# Side-chain replacements in an antibody Fv against PaREP2b

The target is PaREP2b from Thermoproteaceae, possibly a single domain of it. The site spans strands, neighboring loops and a helical patch.

Target sequence: MRPPVKAVWTSRRKTPDGYYVVVLGLYAKEALGVEAKPAGRFYIYKTKSWQEVLRLINKARELGLDVRT

Starting Fv: VH: QVQLQESGPGLVKPSETLSLTCTVSGSSIDNDLVHWVRQPPGKGLEGLGVILINGYREYNSALMSRVTISKDNSKSQVSLKMSSLTAADTAVYYCARYDIEGSELVWGQGTTVTVSS VL: DIQMTQSPSSLSASLGDRVTISCSASQGVGKGLNWYQQKPDGTVKLLIYYASKLQSGVPSRFSGSGSGTDYTLTISSLQPEDIATYYCQQDYYEDGTFGGGTKLEIK

Predicted complex (target, then binder):
Amino acid sequence: MRPPVKAVWTSRRKTPDGYYVVVLGLYAKEALGVEAKPAGRFYIYKTKSWQEVLRLINKARELGLDVRT
Amino acid sequence: QVQLQESGPGLVKPSETLSLTCTVSGSSIDNDLVHWVRQPPGKGLEGLGVILINGYREYNSALMSRVTISKDNSKSQVSLKMSSLTAADTAVYYCARYDIEGSELVWGQGTTVTVSS
Amino acid sequence: DIQMTQSPSSLSASLGDRVTISCSASQGVGKGLNWYQQKPDGTVKLLIYYASKLQSGVPSRFSGSGSGTDYTLTISSLQPEDIATYYCQQDYYEDGTFGGGTKLEIK
């Protein structure tokens, strides 16, 4: 039985229009409760707030997700 | 307005290394995700791998020993290298890019690679 | 590996028909089930994601349903431009496995 994708990727780099990007596997997206757009086999959450990214990273670690920065 | 163009050799001999390039026009790829997918003749789609933001790469587990994906942000290019080619690697190869600003996944038109002696 | 089985492998239908295509996964995919359309010229686009969510710009005659291991794509009234091969794809597990495809023709 294969495990679900639990990975979360983030970067400090902003998009040109000022967003931070968090890339999520579906399991991680559901566990974090965020609305995200499909991007192939991953989901994209974006926000202008680095503090929101940090909140998600902290919550992801509390939930045992695989956070990659 | 963003367009993807796969390019590569068309014909390659067995045992050689395939090199394909996906060139993005109309936008930068700094924060994009780019997938490589192939389709052998008369068969279905098979994912090869993805390069993510921050440079992280994930590969199809069956092919990971032979596949490398890389990104050159200054040229807006993503490359696929696949070593030790056999006839089974004959396929149409696609890149698919998630455009963060447009919030959508866009597929290239595909490039045909034939592996034959 | 997760196996994705589509049925039928091909079908013919008349314009205006309601068409359904099935996809079965070898283990539950948590509604991480997407549907892609590949036109005869090779162009590919996403139609449905998360089992039932319609991608932006996709006509409302397309719909998806299912949970666990069993999913369907429905076209409520077949149009000429719907000649294509349809693929399901799971995005819950790492390899993002595609189904074998269903070739749809208009008779």
């Amino acid at each position: 039985m294969r495990p679900p994708v639990k990975a979360v990727w983030t970067s400090r780099r902003k998009t040109p229009d000022g967003y931070y990007v968090v890339v999520l596997g579906l399991y991680a997206k559901e566990a974090l409760g965020v609305e995200a757009k499909p991007a192939g086999r991953f989901y994209i959450y974006k926000t202008k707030s680095w503090q929101e990214v940090l909140r998600l990273i902290n919550k992801a670690r509390e939930l045992g997700l695989d956070v990659r920065t | 307005q963003v367009q993807l163009q796969e390019s590569g050799p068309g014909l390659v001999k067995p045992s050689e290394t395939l090199s394909l390039t996906c060139t993005v026009s109309g936008s930068s790829i700094d924060n994009d995700l780019v997938h490589w997918v192939r389709q052998p003749p008369g068969k279905g789609l098979e994912g090869l791998g993805v390069i993510l933001i921050n440079g992280y790469r994930e590969y199809n587990s069956a092919l990971m020993s032979r596949v490398t994906i890389s990104k050159d942000n200054s040229k807006s290019q993503v490359s696929l290298k696949m070593s030790s080619l056999t006839a089974a690697d004959t396929a149409v190869y696609y890149c698919a890019r998630y455009d963060i600003e447009g919030s959508e996944l866009v597929w290239g038109q595909g490039t045909t690679v034939t592996v034959s002696s | 590996d997760i196996q994705m089985t589509q049925s039928p492998s091909s079908l013919s239908a008349s314009l205006g028909d309601r068409v359904t295509i099935s996809c079965s996964a070898s283990q539950g995919v948590g509604k991480g089930l997407n549907w892609y359309q590949q036109k005869p010229d090779g162009t590919v686009k996403l139609l449905i994601y998360y089992a039932s969510k319609l991608q932006s710009g996709v006509p409302s005659r397309f719909s998806g349903s299912g949970s666990g291991t069993d999913y369907t794509l429905t076209i409520s009234s077949l149009q000429p431009e719907d000649i294509a091969t349809y693929y399901c794809q799971q995005d819950y597990y790492e390899d993002g496995t595609f189904g074998g495809g269903t070739k749809l023709e208009i008779k």

Numbering is sequential along each chain. Every structure and effect on binding described here is computed, not measured. Each trial is compared with the parent sequence, the best design up to that point.

## Trial 1: light-chain Y93F

Light-chain Y93F is predicted to worsen binding greatly. Tyr93, in CDR-L3, lies against target Arg2, Pro3 and Pro4, but the variant cannot be placed reliably. Only a hydroxyl is removed, and the contacts do not explain so large a loss.

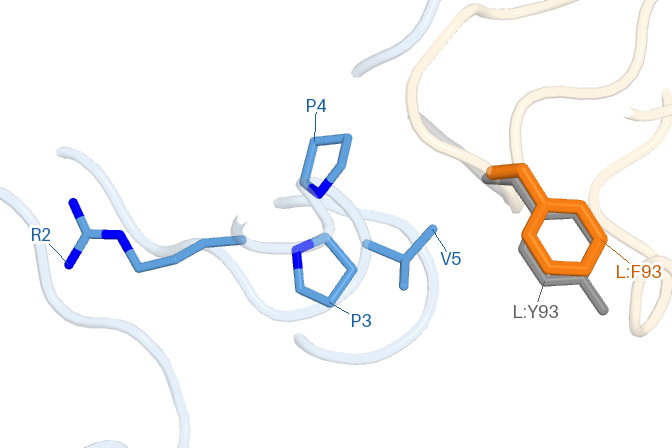
Light-chain Y93F near target Arg2, Pro3 and Pro4, with the old side chain gray, the new one orange and target residues blue. Dashes in these pictures mark polar contacts in a single prediction; the description keeps to bonds found in a majority of the models.

## Trial 2: heavy-chain E58W and light-chain D95M

Heavy-chain E58W with light-chain D95M leaves a much weaker predicted binder, of uncertain orientation. Glu58 forms salt bridges with target Arg41 and Arg68, and Asp95 with target Arg2. Neither hydrophobic replacement can do so, though their effects cannot be separated.

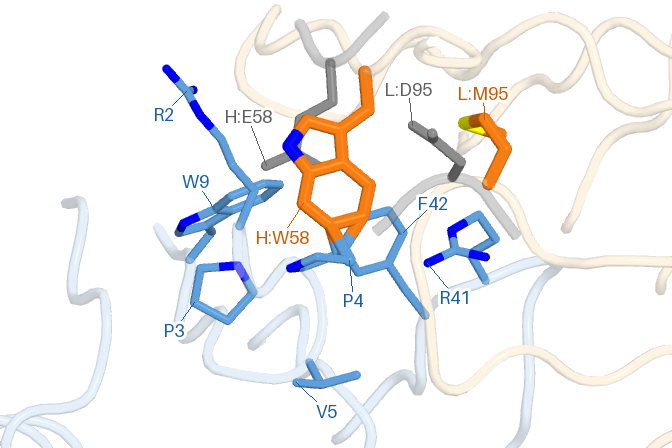
Heavy-chain E58W and light-chain D95M with target Arg2, Trp9 and Arg41.

## Trial 3: light-chain Y92D

The computed affinity conferred by light-chain Y92D trails far behind that of the parent sequence. Tyr92 covers target Pro4, Leu26 and Tyr27 and shares a backbone hydrogen bond with target Val5. No dependable complex emerges with aspartate, whose small, charged side chain probably suits this nonpolar patch poorly.

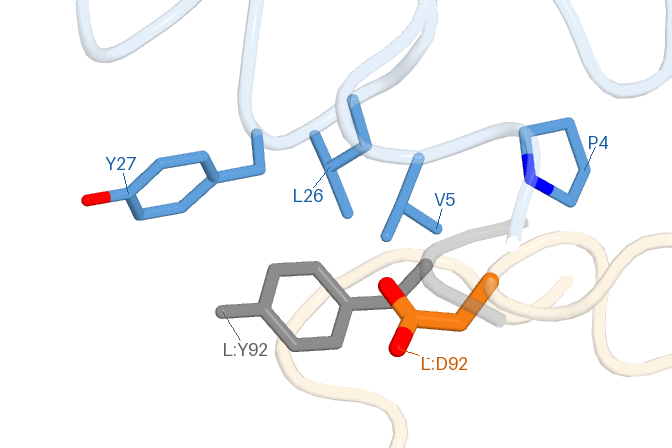
Light-chain Y92D with target Pro4, Val5, Leu26 and Tyr27.

## Trial 4: heavy-chain I100V

If heavy-chain I100V is introduced, the predicted verdict is improvement. Valine gives up isoleucine's contacts with target Thr15, Val21 and Ile44 but keeps the backbone hydrogen bond to target Lys46. The smaller side chain may let CDR-H3 settle differently: heavy-chain Glu101 now reaches target Pro16, among other gains and losses. I100V is carried forward.

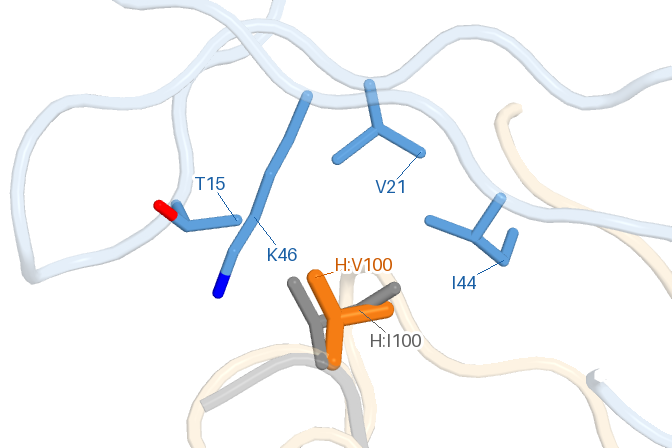
Heavy-chain I100V with target Thr15, Val21, Ile44 and Lys46.

## Trial 5: heavy-chain V100T

With heavy-chain V100T, modelled engagement is impaired. Threonine keeps the bond to target Lys46 and touches target Val21, but heavy-chain Glu58 loses target Phe42, and light-chain Glu94 its bond to target Arg41. Since threonine resembles valine in shape, its polarity may be responsible.

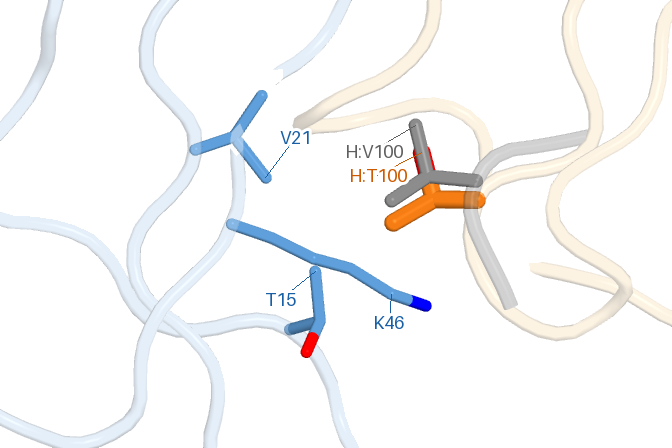
Heavy-chain V100T with target Thr15, Val21 and Lys46.

## Trial 6: light-chain Y49F

Under light-chain Y49F, predicted binding holds. Either ring rests against target Pro38, so the hydroxyl appears dispensable at this framework position. The parent sequence keeps tyrosine.

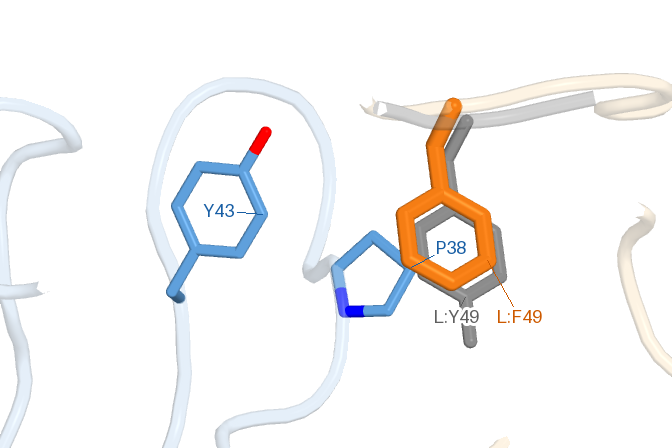
Light-chain Y49F with target Pro38 and Tyr43.

## Trial 7: light-chain G32F

Light-chain G32F leaves a far weaker predicted binder, with no reliable placement. Gly32, in CDR-L1, only grazes target Leu26. Such a slight contact need not mean free space, and a ring probably crowds the interface.

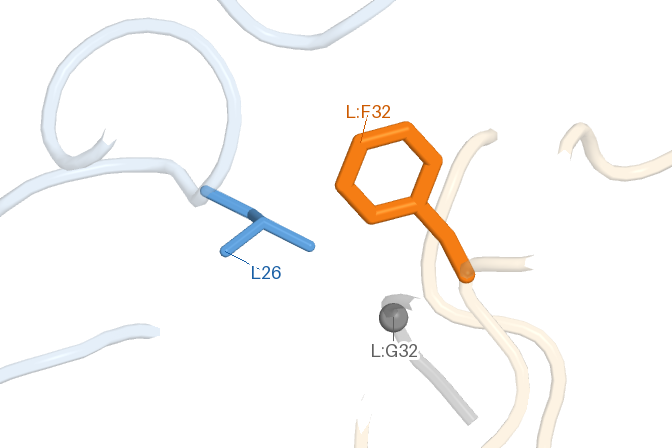
Light-chain G32F, laid onto the earlier design's pose, beside target Leu26.

## Trial 8: heavy-chain L33F

The expected affinity with heavy-chain L33F falls far below that of the parent sequence. Leu33, in CDR-H1, nestles among target Val23, Phe42 and Ile44. Phenylalanine is also hydrophobic, yet the complex becomes uncertain, suggesting that size and shape matter here.

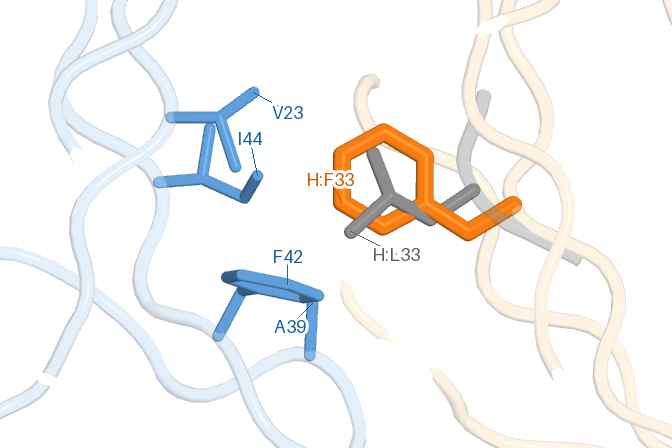
Heavy-chain L33F with target Val23, Phe42 and Ile44.

## Trial 9: heavy-chain Y56M

If heavy-chain Y56M is introduced, the computed result is impairment. Methionine preserves this CDR-H2 position's contacts with target Trp9 and Arg68 but loses the hydrogen bond to the target Thr69 backbone. Heavy-chain Asn54 also loses a contact with target Ser11. Tyrosine's ring, hydroxyl or both seem useful.

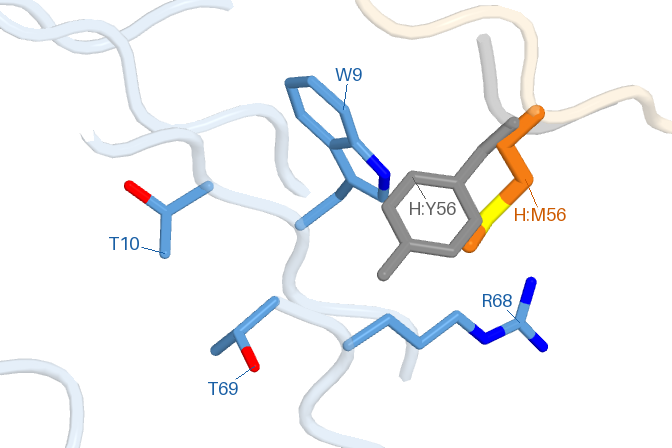
Heavy-chain Y56M with target Trp9, Arg68 and Thr69.

## Trial 10: light-chain D95N

If the binder takes on light-chain D95N, its predicted engagement is enhanced. The salt bridge to target Arg2 disappears, and asparagine merely brushes target Arg41. Light-chain Ile2 now contacts that same Arg2, while hydrogen bonds from heavy-chain Ser61 and light-chain Glu94 are lost. These changes do not clearly explain the gain. D95N is carried forward.

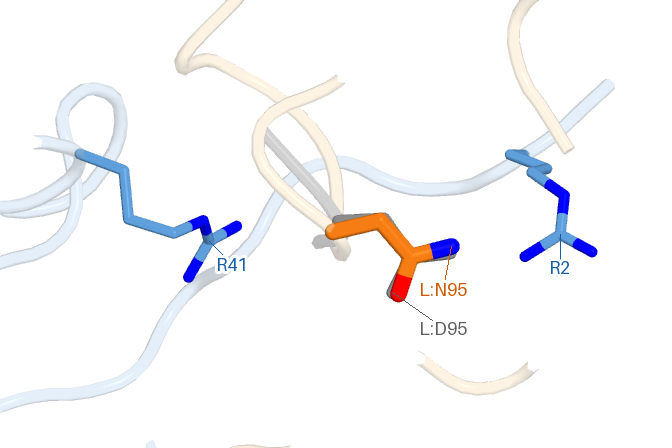
Light-chain D95N with target Arg2 and Arg41.

## Trial 11: heavy-chain N31D and light-chain D91E

Together, heavy-chain N31D and light-chain D91E sharply worsen predicted binding and leave the orientation unresolved. Asn31 hydrogen-bonds to the target Arg13 backbone, and Asp91 to target Tyr43. Losing the amide donor or lengthening the acid could each disturb this geometry.

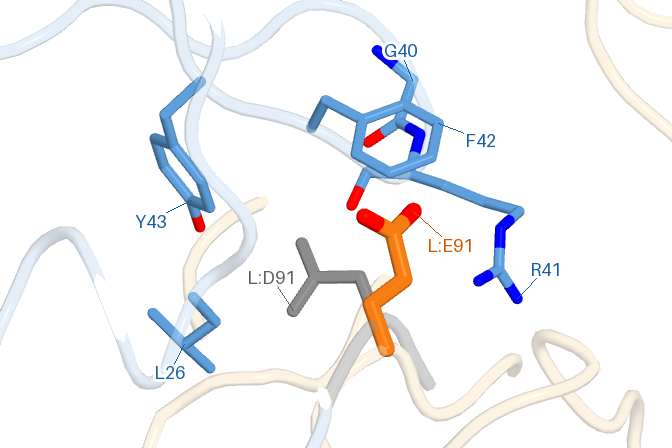
Light-chain D91E with target Arg41, Phe42 and Tyr43.

## Trial 12: heavy-chain Y98Q and light-chain G30N

Heavy-chain Y98Q with light-chain G30N makes a much poorer predicted binder, without a trustworthy complex. Tyr98 lies across target Pro38, Ala39 and Ile44, while Gly30 skims target Leu26 and Glu30. The lost ring, the added bulk or both may be responsible.

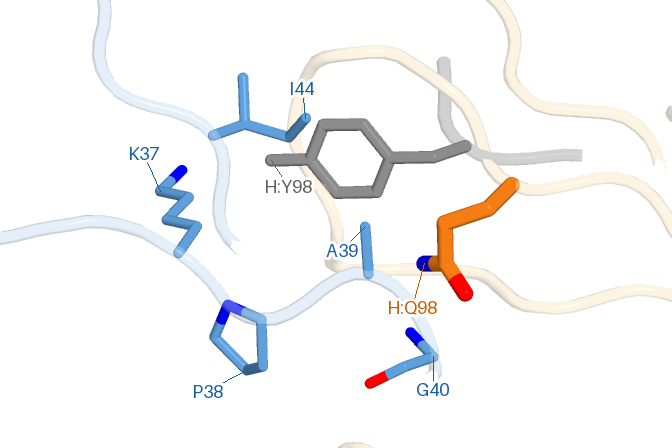
Heavy-chain Y98Q with target Pro38, Ala39 and Ile44.

## Trial 13: heavy-chain V100P

The modelled affinity conferred by heavy-chain V100P falls far short of the parent sequence's, and placement is uncertain. Val100 bonds to target Lys46 through its backbone. Proline restricts backbone angles and may distort that part of CDR-H3.

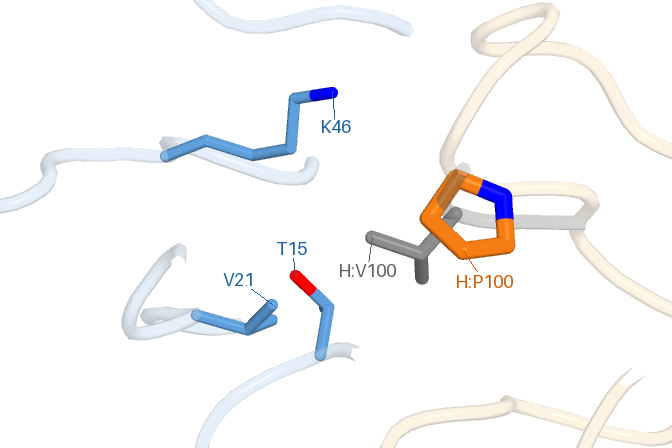
Heavy-chain V100P with target Thr15, Val21 and Lys46.

## Trial 14: light-chain Y49R and Y92N

If light-chain Y49R and Y92N are introduced, the prediction is severe impairment, with no settled binding mode. The rings facing target Pro38 and target Pro4, Leu26 and Tyr27 are both removed. The result echoes Y92D, but Y49R may contribute too.

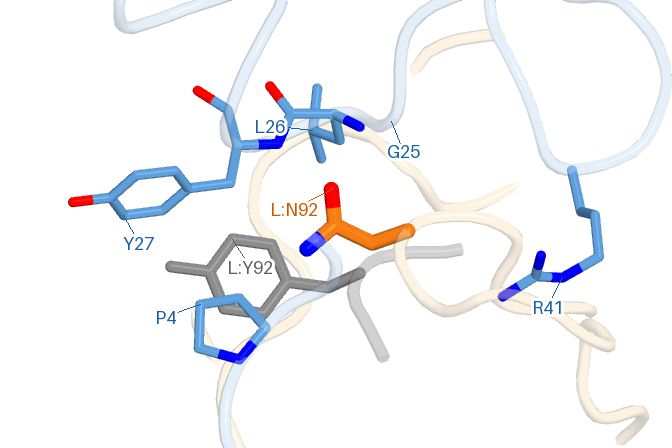
Light-chain Y92N, laid onto the earlier design's pose, with target Pro4, Leu26 and Tyr27.

## Trial 15: light-chain Y93L

With light-chain Y93L, expected engagement is greatly impaired. Leucine still touches target Arg2 but loses Pro3 and Pro4, and light-chain Ile2 and Gln27 lose their interactions with that arginine. Taken with Y93F, this suggests that the target's N-terminus favors the whole tyrosine side chain.

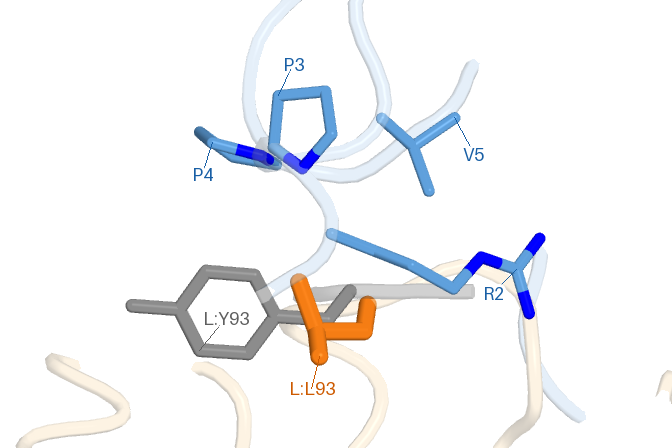
Light-chain Y93L with target Arg2, Pro3 and Pro4.

## Trial 16: heavy-chain N54E and S103D

With heavy-chain N54E and S103D, predicted binding improves. Glu54 keeps asparagine's hydrogen bond to target Ser11 but loses that to the target Thr10 backbone. Where Ser103 hardly reaches target Lys46, Asp103 forms a salt bridge with it. This charge pairing is a plausible cause, although neither replacement is tested alone. Both are carried forward.

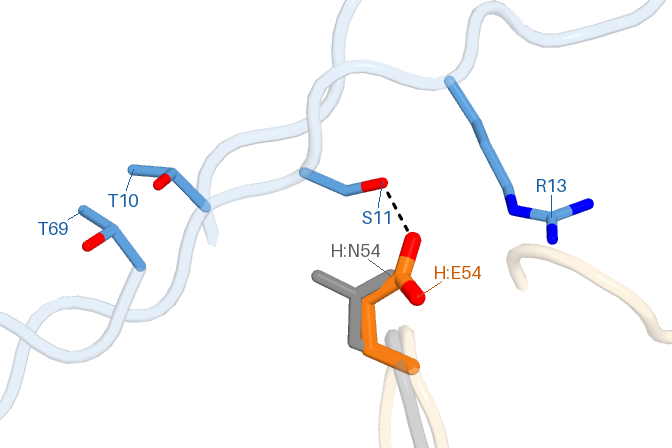
Heavy-chain N54E with target Thr10, Ser11 and Arg13.

## Trial 17: heavy-chain Y98F

Heavy-chain Y98F leaves an about equally good predicted binder. Phenylalanine retains target Pro38, Ala39 and Ile44 and adds Lys37, so the ring appears sufficient. The parent sequence is unchanged.

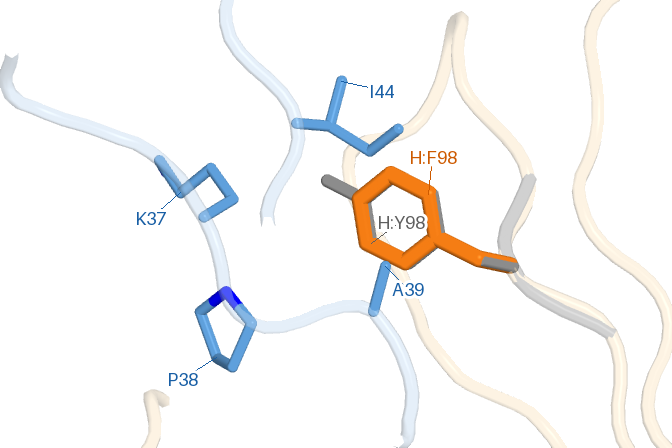
Heavy-chain Y98F with target Lys37, Pro38, Ala39 and Ile44.

## Trial 18: light-chain G32L and G96V

The computed affinity conferred by light-chain G32L and G96V lies far below that of the parent sequence, and the complex is poorly defined. The glycines make only glancing contact with target Leu26 and Arg41, respectively. Crowding would agree with G32F, but either replacement could be responsible.

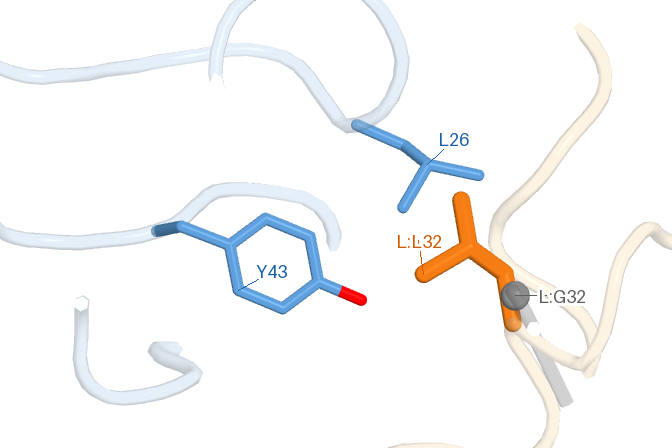
Light-chain G32L with target Leu26 and Tyr43.

## The resulting design

The best design combines heavy-chain N54E, I100V and S103D with light-chain D95N. It is predicted to bind far better than the starting Fv, through a confidently modelled interface.

Final Fv: VH: QVQLQESGPGLVKPSETLSLTCTVSGSSIDNDLVHWVRQPPGKGLEGLGVILIEGYREYNSALMSRVTISKDNSKSQVSLKMSSLTAADTAVYYCARYDVEGDELVWGQGTTVTVSS VL: DIQMTQSPSSLSASLGDRVTISCSASQGVGKGLNWYQQKPDGTVKLLIYYASKLQSGVPSRFSGSGSGTDYTLTISSLQPEDIATYYCQQDYYENGTFGGGTKLEIK

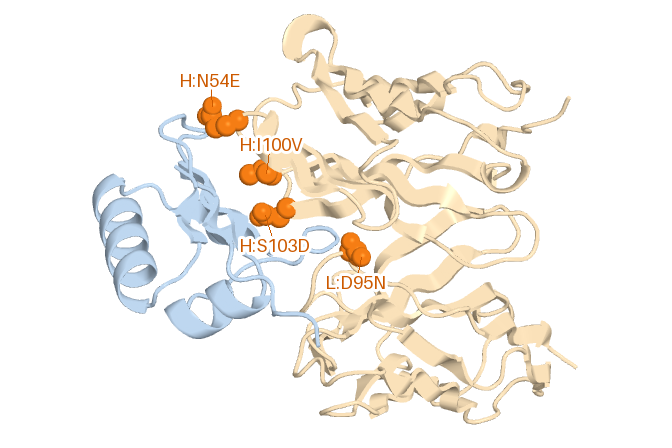
The final complex, with the target pale blue, the binder pale orange and side chains differing from the start as orange spheres.

## What the target wants

The predictions favor tyrosines at light-chain 92 and 93, against the target's N-terminal prolines and helical patch, and at heavy-chain 56, beside target Trp9 and Arg68. Tyrosine or phenylalanine serves at light-chain 49 and heavy-chain 98, against target Pro38. Heavy-chain 33 prefers leucine to phenylalanine among target Val23, Phe42 and Ile44, and heavy-chain 100 does best with valine.

Among polar positions, light-chain 95 favors asparagine over aspartate. The favored design also has heavy-chain Glu54 at target Ser11, Glu58 at target Arg68 and Asp103 at target Lys46, although these are changed only in pairs.

The predictions argue against bulk at light-chain Gly32, threonine or proline at heavy-chain 100, and loss of the interface rings. Even removing a hydroxyl can be costly, as at light-chain Tyr93.